Substitutions in a nanobody against a Buchnera PDZ domain

The target is the PDZ domain of the probable serine protease Do-like from Buchnera aphidicola subsp. Acyrthosiphon pisum: KHNLNSENDYIGIEGVDLSDYIFNEQKVIKVDNVKPHTPASKIGFKKDDIILNVNQKLISNVDELKKFLHSKPKILVFNIKRG

The starting nanobody, numbered sequentially along its chain, is: QVQLQESGGGLVQPGGSLRLSCAASGFTFSSAYMSWVRQAPGEGREWVSVISPDGREPYYVDSVKGRFTIARDNVKNTLYLLMDSLKSDDTAVYYCAKSDYRVILLQNLYWGQGTQVTVSS

The predicted pose of the binder on its target:
């Protein structure tokens, strides 16, 4: 489990707790918690969301997501499975 | 209340062109990130393109880059998708969608009714 809510690690989505997860035999990322009154809650992340890809790129674990976010993309599009 | 109404779809041959339009009302269009999303039969929704509120920063999924152009007219409150060099894989219902933020969750987009694009020989 990853509880890294540093502004430098989760640029643009601060306030999530994320973990590496397996969904349909694919390595993905699960949202374990969303702190209220944060960018993450404002843009609409919910607990138990599964992040399938970001900007159409398959991102297999939290460390890869952090590296992608550090490239500071101007627009982020998350494809999420909810429910 | 937010309304998004897509038009301009149709049947075209491979290599053909179409221009999709989306008429928007019920919100401040010039403040929103606007997207095109598509859904092929039996598939989930695929993000295609997004454009910043001022129209200066378009972004595309790799499979349409160089063939599709997203544009917006903030005077007419209209979003466009100019599609050239169409392929059978582009066959889908195309949806116009809005977001208030540069970070977009596809699950949370507010979307229109859709317009059918069919690319068939």
């Amino acid at each position: 489990k990853h509880n890294l809510n540093s502004e430098n690690d989760y640029i643009g989505i601060e306030g999530v707790d994320l973990s590496d997860y397996i969904f349909n035999e694919q390595k993905v990322i699960k949202v374990d918690n969303v702190k209220p009154h944060t960018p993450a809650s404002k843009i609409g992340f919910k607990k138990d969301d599964i992040i399938l890809n970001v900007n159409q790129k398959l991102i297999s674990n939290v460390d890869e997501l952090k590296k992608f976010l550090h490239s500071k993309p101007k627009i982020l599009v998350f494809n999420i499975k909810r429910g | 209340q937010v309304q998004l109404q897509e038009s301009g779809g149709g049947l075209v041959q491979p290599g053909g062109s179409l221009r999709l339009s989306c008429a928007a009302s019920g919100f401040t269009f010039s403040s929103a990130y606007m997207s095109w999303v598509r859904q092929a039969p039996g598939e989930g929704r695929e993000w295609v393109s997004v454009i910043s509120p001022d129209g200066r920063e378009p972004y595309y999924v790799d499979s349409v880059k160089g063939r599709f152009t997203i544009a917006r007219d903030n005077v007419k409150n209209t979003l466009y998708l100019l599609m050239d060099s169409l392929k059978s894989d582009d066959t889908a219902v195309y949806y116009c969608a809005k977001s208030d933020y540069r970070v977009i969750l596809l699950q949370n987009l507010y979307w229109g009714q859709g317009t059918q694009v069919t690319v068939s020989s």

None of these binders has been made or tested, so every structure and binding effect is a prediction.

The first mutant changes the nanobody's CDR3 loop. After Y101Q+I104L, the predicted affinity is lower. Y101 rests against target K42 and I43, which glutamine only grazes, while L104 keeps the backbone hydrogen bonds to target L76 and F78. The lost packing may matter, but either substitution could be responsible. The starting nanobody remains the current lead.

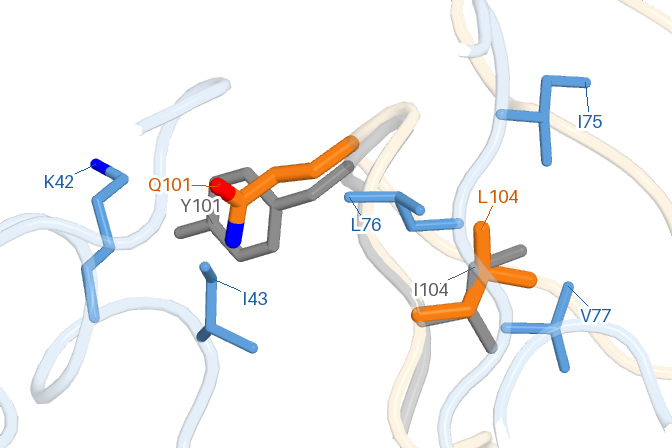
Y101Q+I104L is shown near target K42, I43, L76 and V77, with old side chains gray, new ones orange and target residues blue. In every panel, a dashed line is a polar contact in that particular model; only those that persist from model to model count as bonds in the text.

In the presence of R102I+L106Y, predicted binding appears greatly diminished. In the current lead, these CDR3 residues hydrogen-bond to the target backbone, R102 at P73 and L76, and L106 at F78. The mutant cannot be placed reliably on the target, so its contacts are unknown.

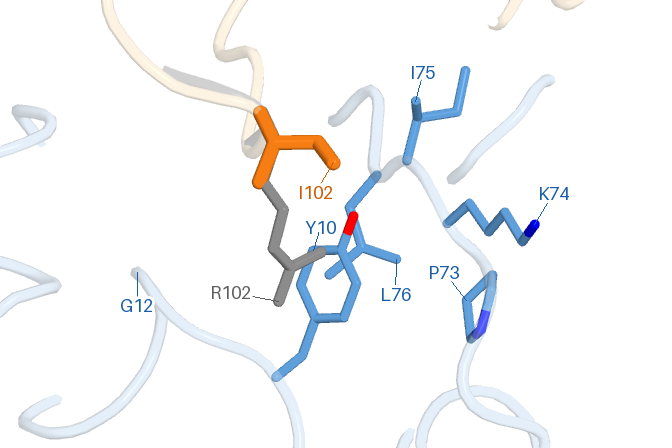
R102I is shown with target Y10 and P73 through L76.

What is modeled next is Q107Y+N108Q, and it appears to impair binding. Further along CDR3, Y107 gains contact with target R82, but Q108 loses the hydrogen bonds that asparagine makes to R82 and the target backbone at I43 and G44. Glutamine carries the same amide one carbon further out, which may spoil the geometry.

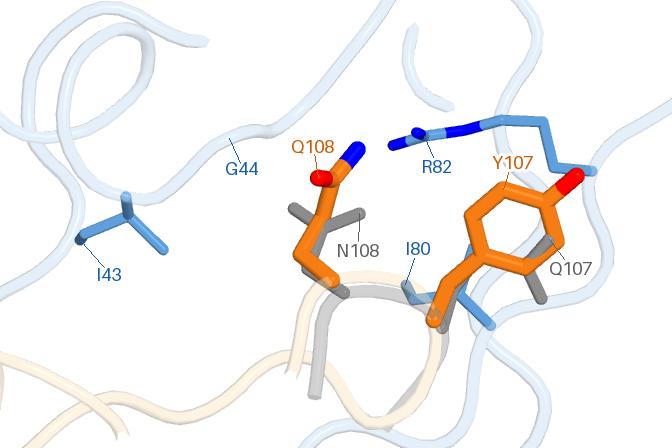
Q107Y+N108Q is shown with target I43, G44, I80 and R82.

After Y101F+L105F, the computed affinity is much lower. F101 loses contact with target I43, while F105 keeps leucine's neighbors, target I43, G44, F45 and F78, and adds I80. Binder R102 also loses its hydrogen bond to target P73, suggesting that the loop shifts to accommodate the pair.

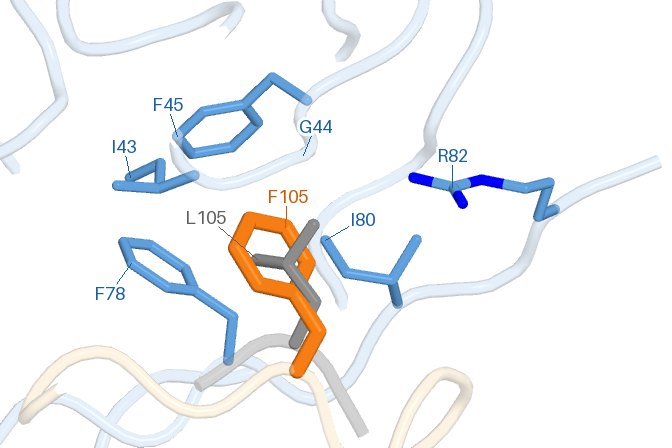
L105F is shown among target I43, F45, F78 and I80.

With Y101V+L106Y present, modeled binding appears sharply diminished. The small V101 makes no lasting contact with the target. Y106 retains the backbone bond to target F78 and contact with N79, but loses leucine's contact with V77. Both positions give up nonpolar packing, a plausible cause of the drop.

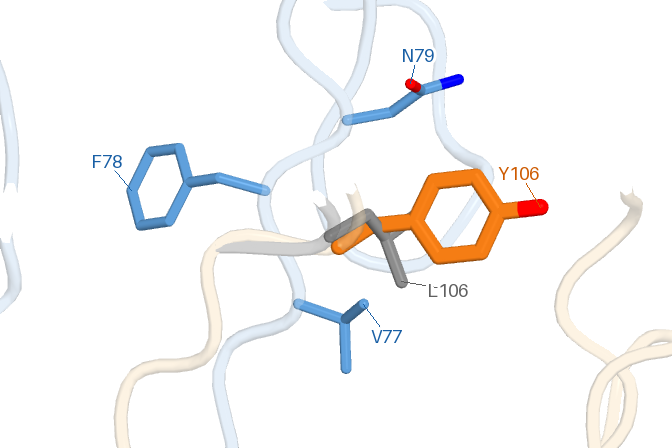
L106Y is shown beside target V77, F78 and N79.

Modeling V103I+L106E suggests that it strongly impairs binding. I103 keeps valine's contacts with target G12, I43, L76 and F78 and adds I13, while E106 retains leucine's partners. These contacts do not explain the loss, although crowding at 103 or a partly buried charge at 106 could.

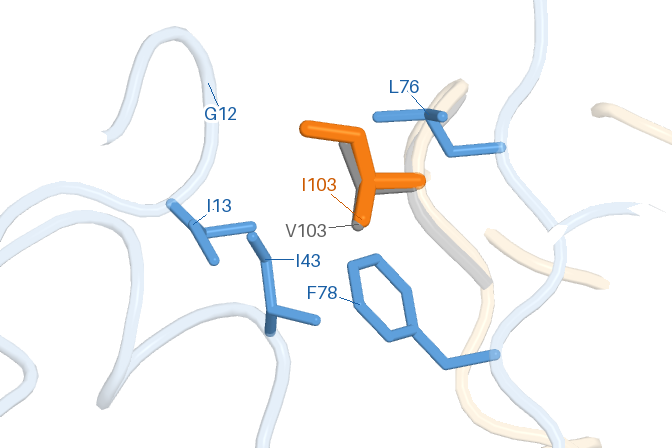
V103I is shown among target G12, I13, I43, L76 and F78.

After Y101W+N108Y, the expected affinity is far lower. W101 still lies against target K42 and I43. Y108 hydrogen-bonds to target R82 but loses the bonds to the I43 and G44 backbone. Binder R102 trades target P73 for Y10 and I11, so the larger rings may be rearranging the loop.

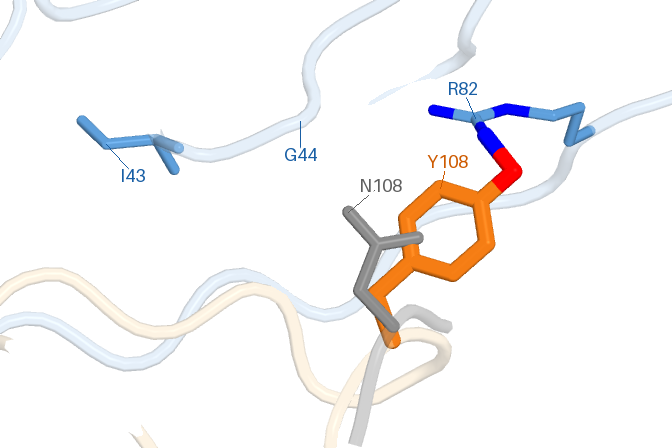
N108Y is shown near target I43, G44 and R82.

In the presence of L106A+Q107E, predicted binding appears much weaker. A106 keeps its backbone bond to target F78 but no longer reaches V77, while E107 makes closer contact with target I80. Removing nonpolar surface and placing a charge beside an isoleucine could both be costly.

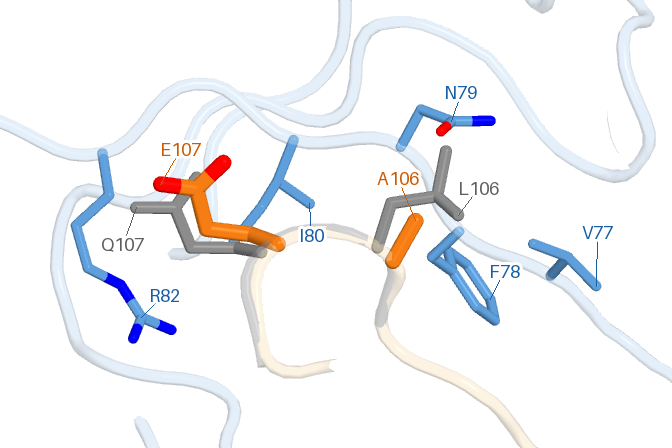
L106A+Q107E is shown along target V77 through I80 and R82.

The next mutant modeled is L105F+L106Y, and it appears to impair binding severely. F105 loses target I43, Y106 only brushes target F78 and N79, and binder R102 lets go of target P73. With the backbone bond at 106 gone, adjacent aromatic rings seem to hinder pairing with the target strand.

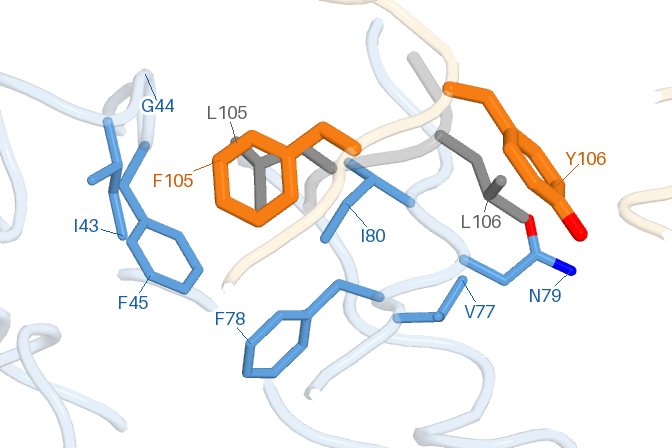
L105F+L106Y is shown with target I43, F45, F78 and N79.

After I104L+L105V, the predicted affinity is lower. L104 preserves its backbone bonds but loses contact with target V77, and the shorter V105 gives up target G44 and F78 while gaining I80. Both remain hydrophobic, so shape probably matters as well as chemical class.

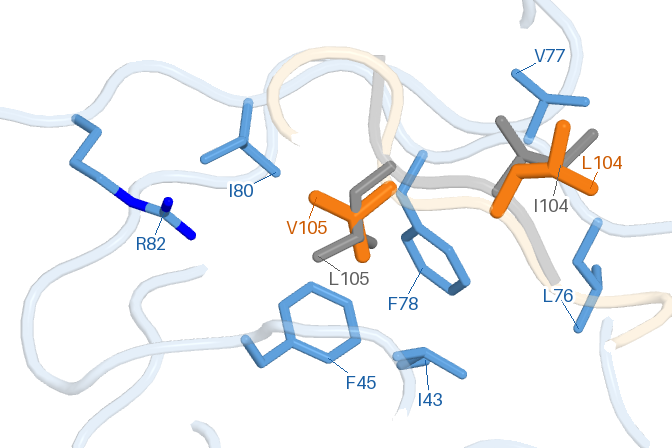
I104L+L105V is shown with target I43, F45, V77, F78 and I80.

With Y33D+L105W present, computed binding appears greatly diminished. In the current lead, Y33 in CDR1 covers target I75, and L105 occupies the hydrophobic patch around target F45 and F78. No dependable structure emerges for this complex, so an unfavorable charge at 33 and excess bulk at 105 are only possibilities.

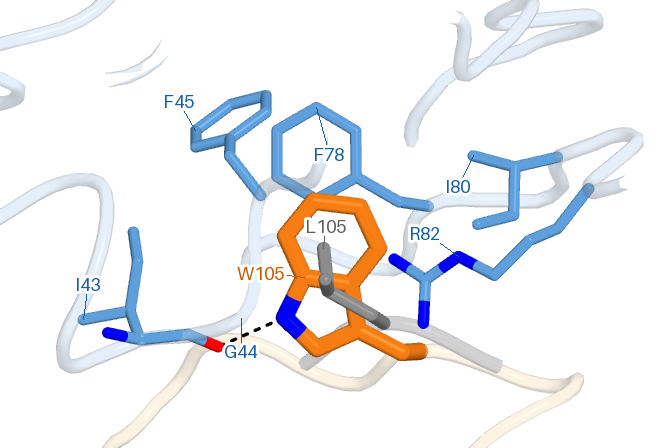
L105W is shown with target I43, F45, F78 and I80.

What is modeled in this case is E57D+Y101H, and it appears to enhance binding. In CDR2, D57 keeps the salt bridge to target K74 with a shorter side chain, while H101 retains target I43 but leaves K42. Neither gains a partner, so the contacts do not explain the improvement. This mutant becomes the current lead, and both substitutions carry forward.

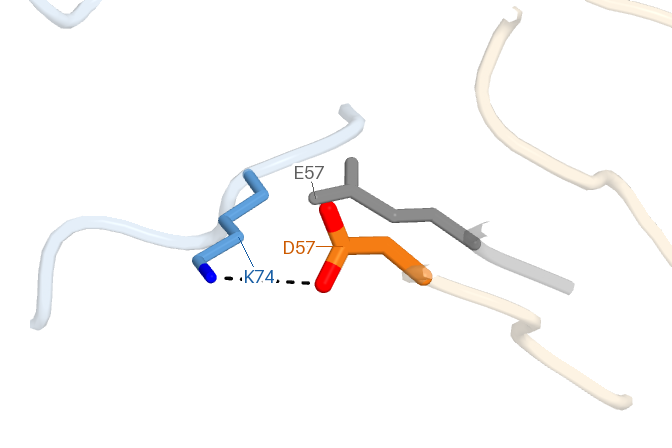
E57D is shown beside target K74.

After V50I+I104Y, the computed affinity is lower than the current lead's. I50 in CDR2 still meets target I75, and Y104 keeps its backbone bonds and contact with target V77. Elsewhere in the binder, H101 loses target I43 and R102 gains target I75, suggesting that the added bulk displaces the loop.

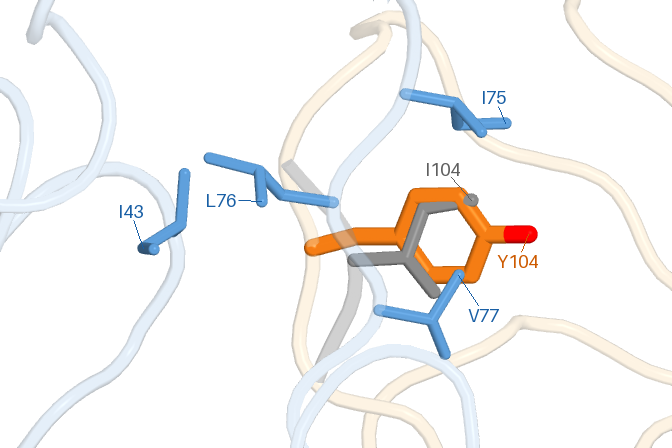
I104Y is shown near target I43, I75, L76 and V77.

In the presence of R102F+L105I, predicted binding appears essentially unaffected. F102 loses the bond to target P73 but keeps its backbone pairing with L76, and I105 loses target F78. New hydrogen bonds may compensate, from binder Q107 to target N79 and from binder N108 to target G44 and R82. The current lead is kept.

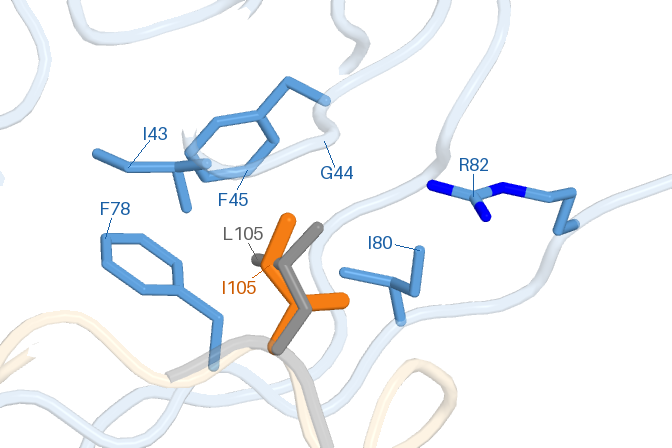
L105I is shown among target I43, F45, F78 and I80.

Modeling I104Y+Q107D suggests that it strongly impairs binding. Y104 again keeps isoleucine's contacts, and binder H101 again loses target I43. In the current lead, Q107 lies against target I80 and R82, whereas the shorter aspartate scarcely reaches I80, which may add to the penalty.

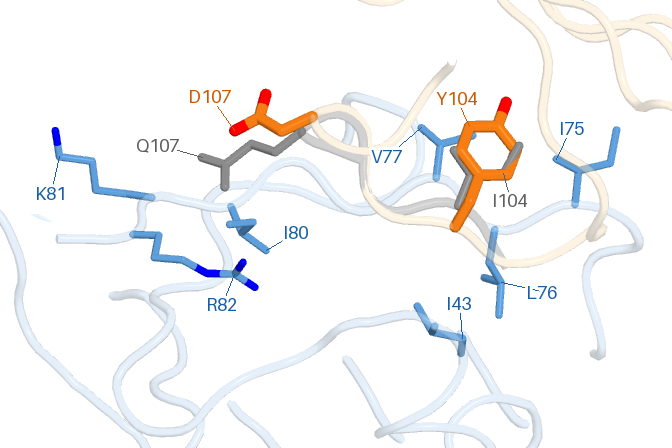
I104Y+Q107D is shown with target I43, L76, V77, I80 and R82.

After D57S+R102L, the expected affinity is much lower. Neutral S57 cannot form the salt bridge to target K74, and L102 lacks the hydrogen bonds to target P73 and L76. The pair probably loosens the nanobody's hold on this end of the target strand.

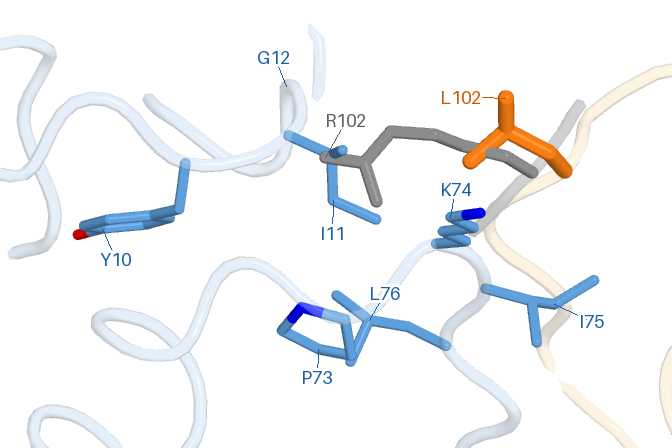
R102L is shown near target I11 and P73 through L76.

With V103A+Q107Y present, modeled binding appears diminished. A103 still meets target I43, L76 and F78, and Y107 keeps target I80 and R82, but alanine presumably fills its site less completely. Among other shifts, binder L106 loses its backbone bond to target F78.

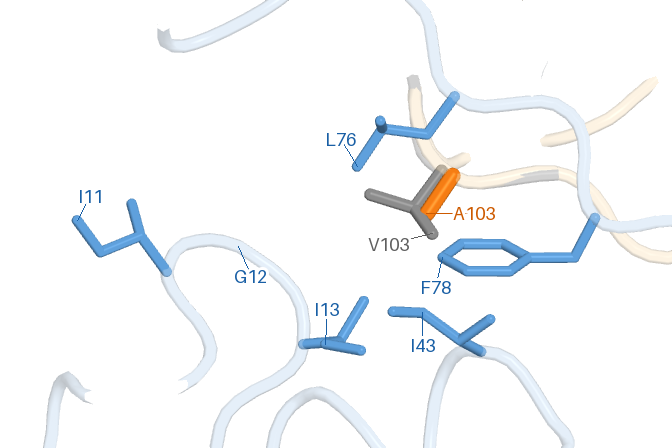
V103A is shown among target I13, I43, L76 and F78.

Here the modeled pair is R102V+Q107Y, and it appears to impair binding greatly. Y107 preserves glutamine's contacts, while V102 touches target I75 but loses the bonds to P73 and L76. The tolerated mutant containing F102 keeps the bond to target L76, which suggests that this backbone pairing matters more than arginine's charge.

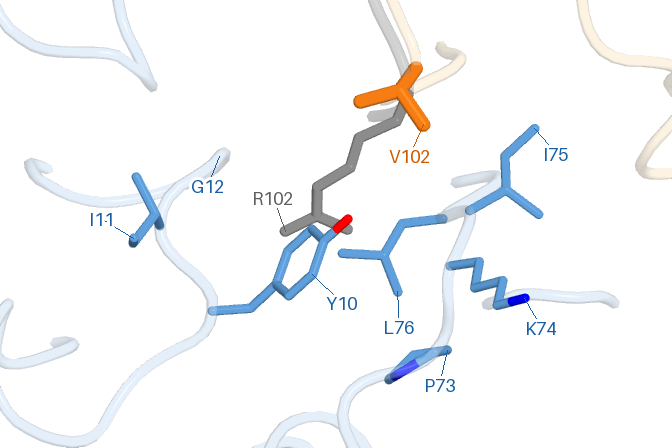
R102V is shown near target P73, K74, I75 and L76.

After P58T+L106N, the predicted affinity is higher. T58 in CDR2 just grazes target I75, where proline makes no regular contact. N106 keeps the backbone bond to target F78 and adds hydrogen bonds to N79 and the I80 backbone, so a small amide seems to suit this polar edge. Binder Y59 gains a hydrogen bond to target N55 and framework D62 a salt bridge to target K57, although binder D57 loses its own salt bridge. Neither substitution can be credited alone, and both enter the current lead.

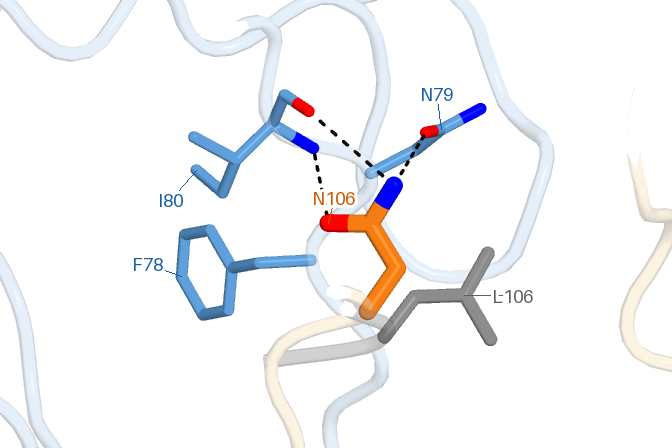
L106N is shown beside target F78, N79 and I80.

The best design overall carries E57D+P58T+Y101H+L106N and is predicted to bind far better than the starting nanobody: QVQLQESGGGLVQPGGSLRLSCAASGFTFSSAYMSWVRQAPGEGREWVSVISPDGRDTYYVDSVKGRFTIARDNVKNTLYLLMDSLKSDDTAVYYCAKSDHRVILNQNLYWGQGTQVTVSS

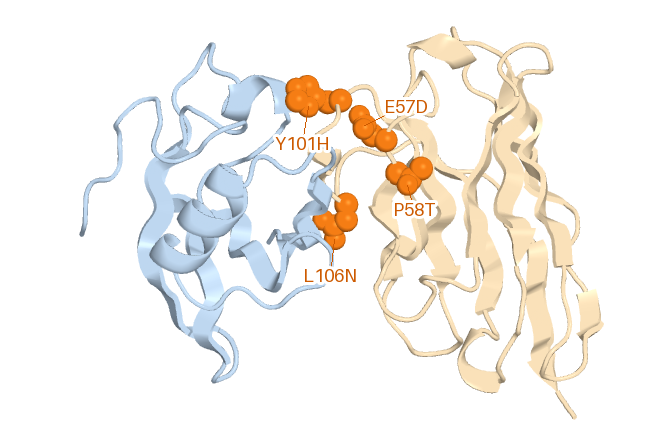
The final complex shows the target in pale blue, the nanobody in pale orange and the substituted side chains as orange spheres.

For this target, the predictions favor a CDR3 that pairs with the target strand, with backbone bonds from binder positions 102, 104 and 106 to target L76 and F78. Medium-sized aliphatic side chains accompany that pairing: V103 and L105 against the patch around target I43 and F78, and I104 over target V77. Flanking them, the favored combination is H101, R102, a small neutral amide at 106, and Q107 reaching target I80 and R82. Outside CDR3, binder Y33, W47, V50 and Y59 cover target I75 and V77, while acidic residues at 57 and 62 face target lysines.

Because the substitutions come in pairs, preferences at single positions are inferences. With that limit, the predictions argue against aromatic rings at binder positions 104 to 106, acids at 106 or 107, larger residues at 108, and changes that break the backbone pairing with the target strand.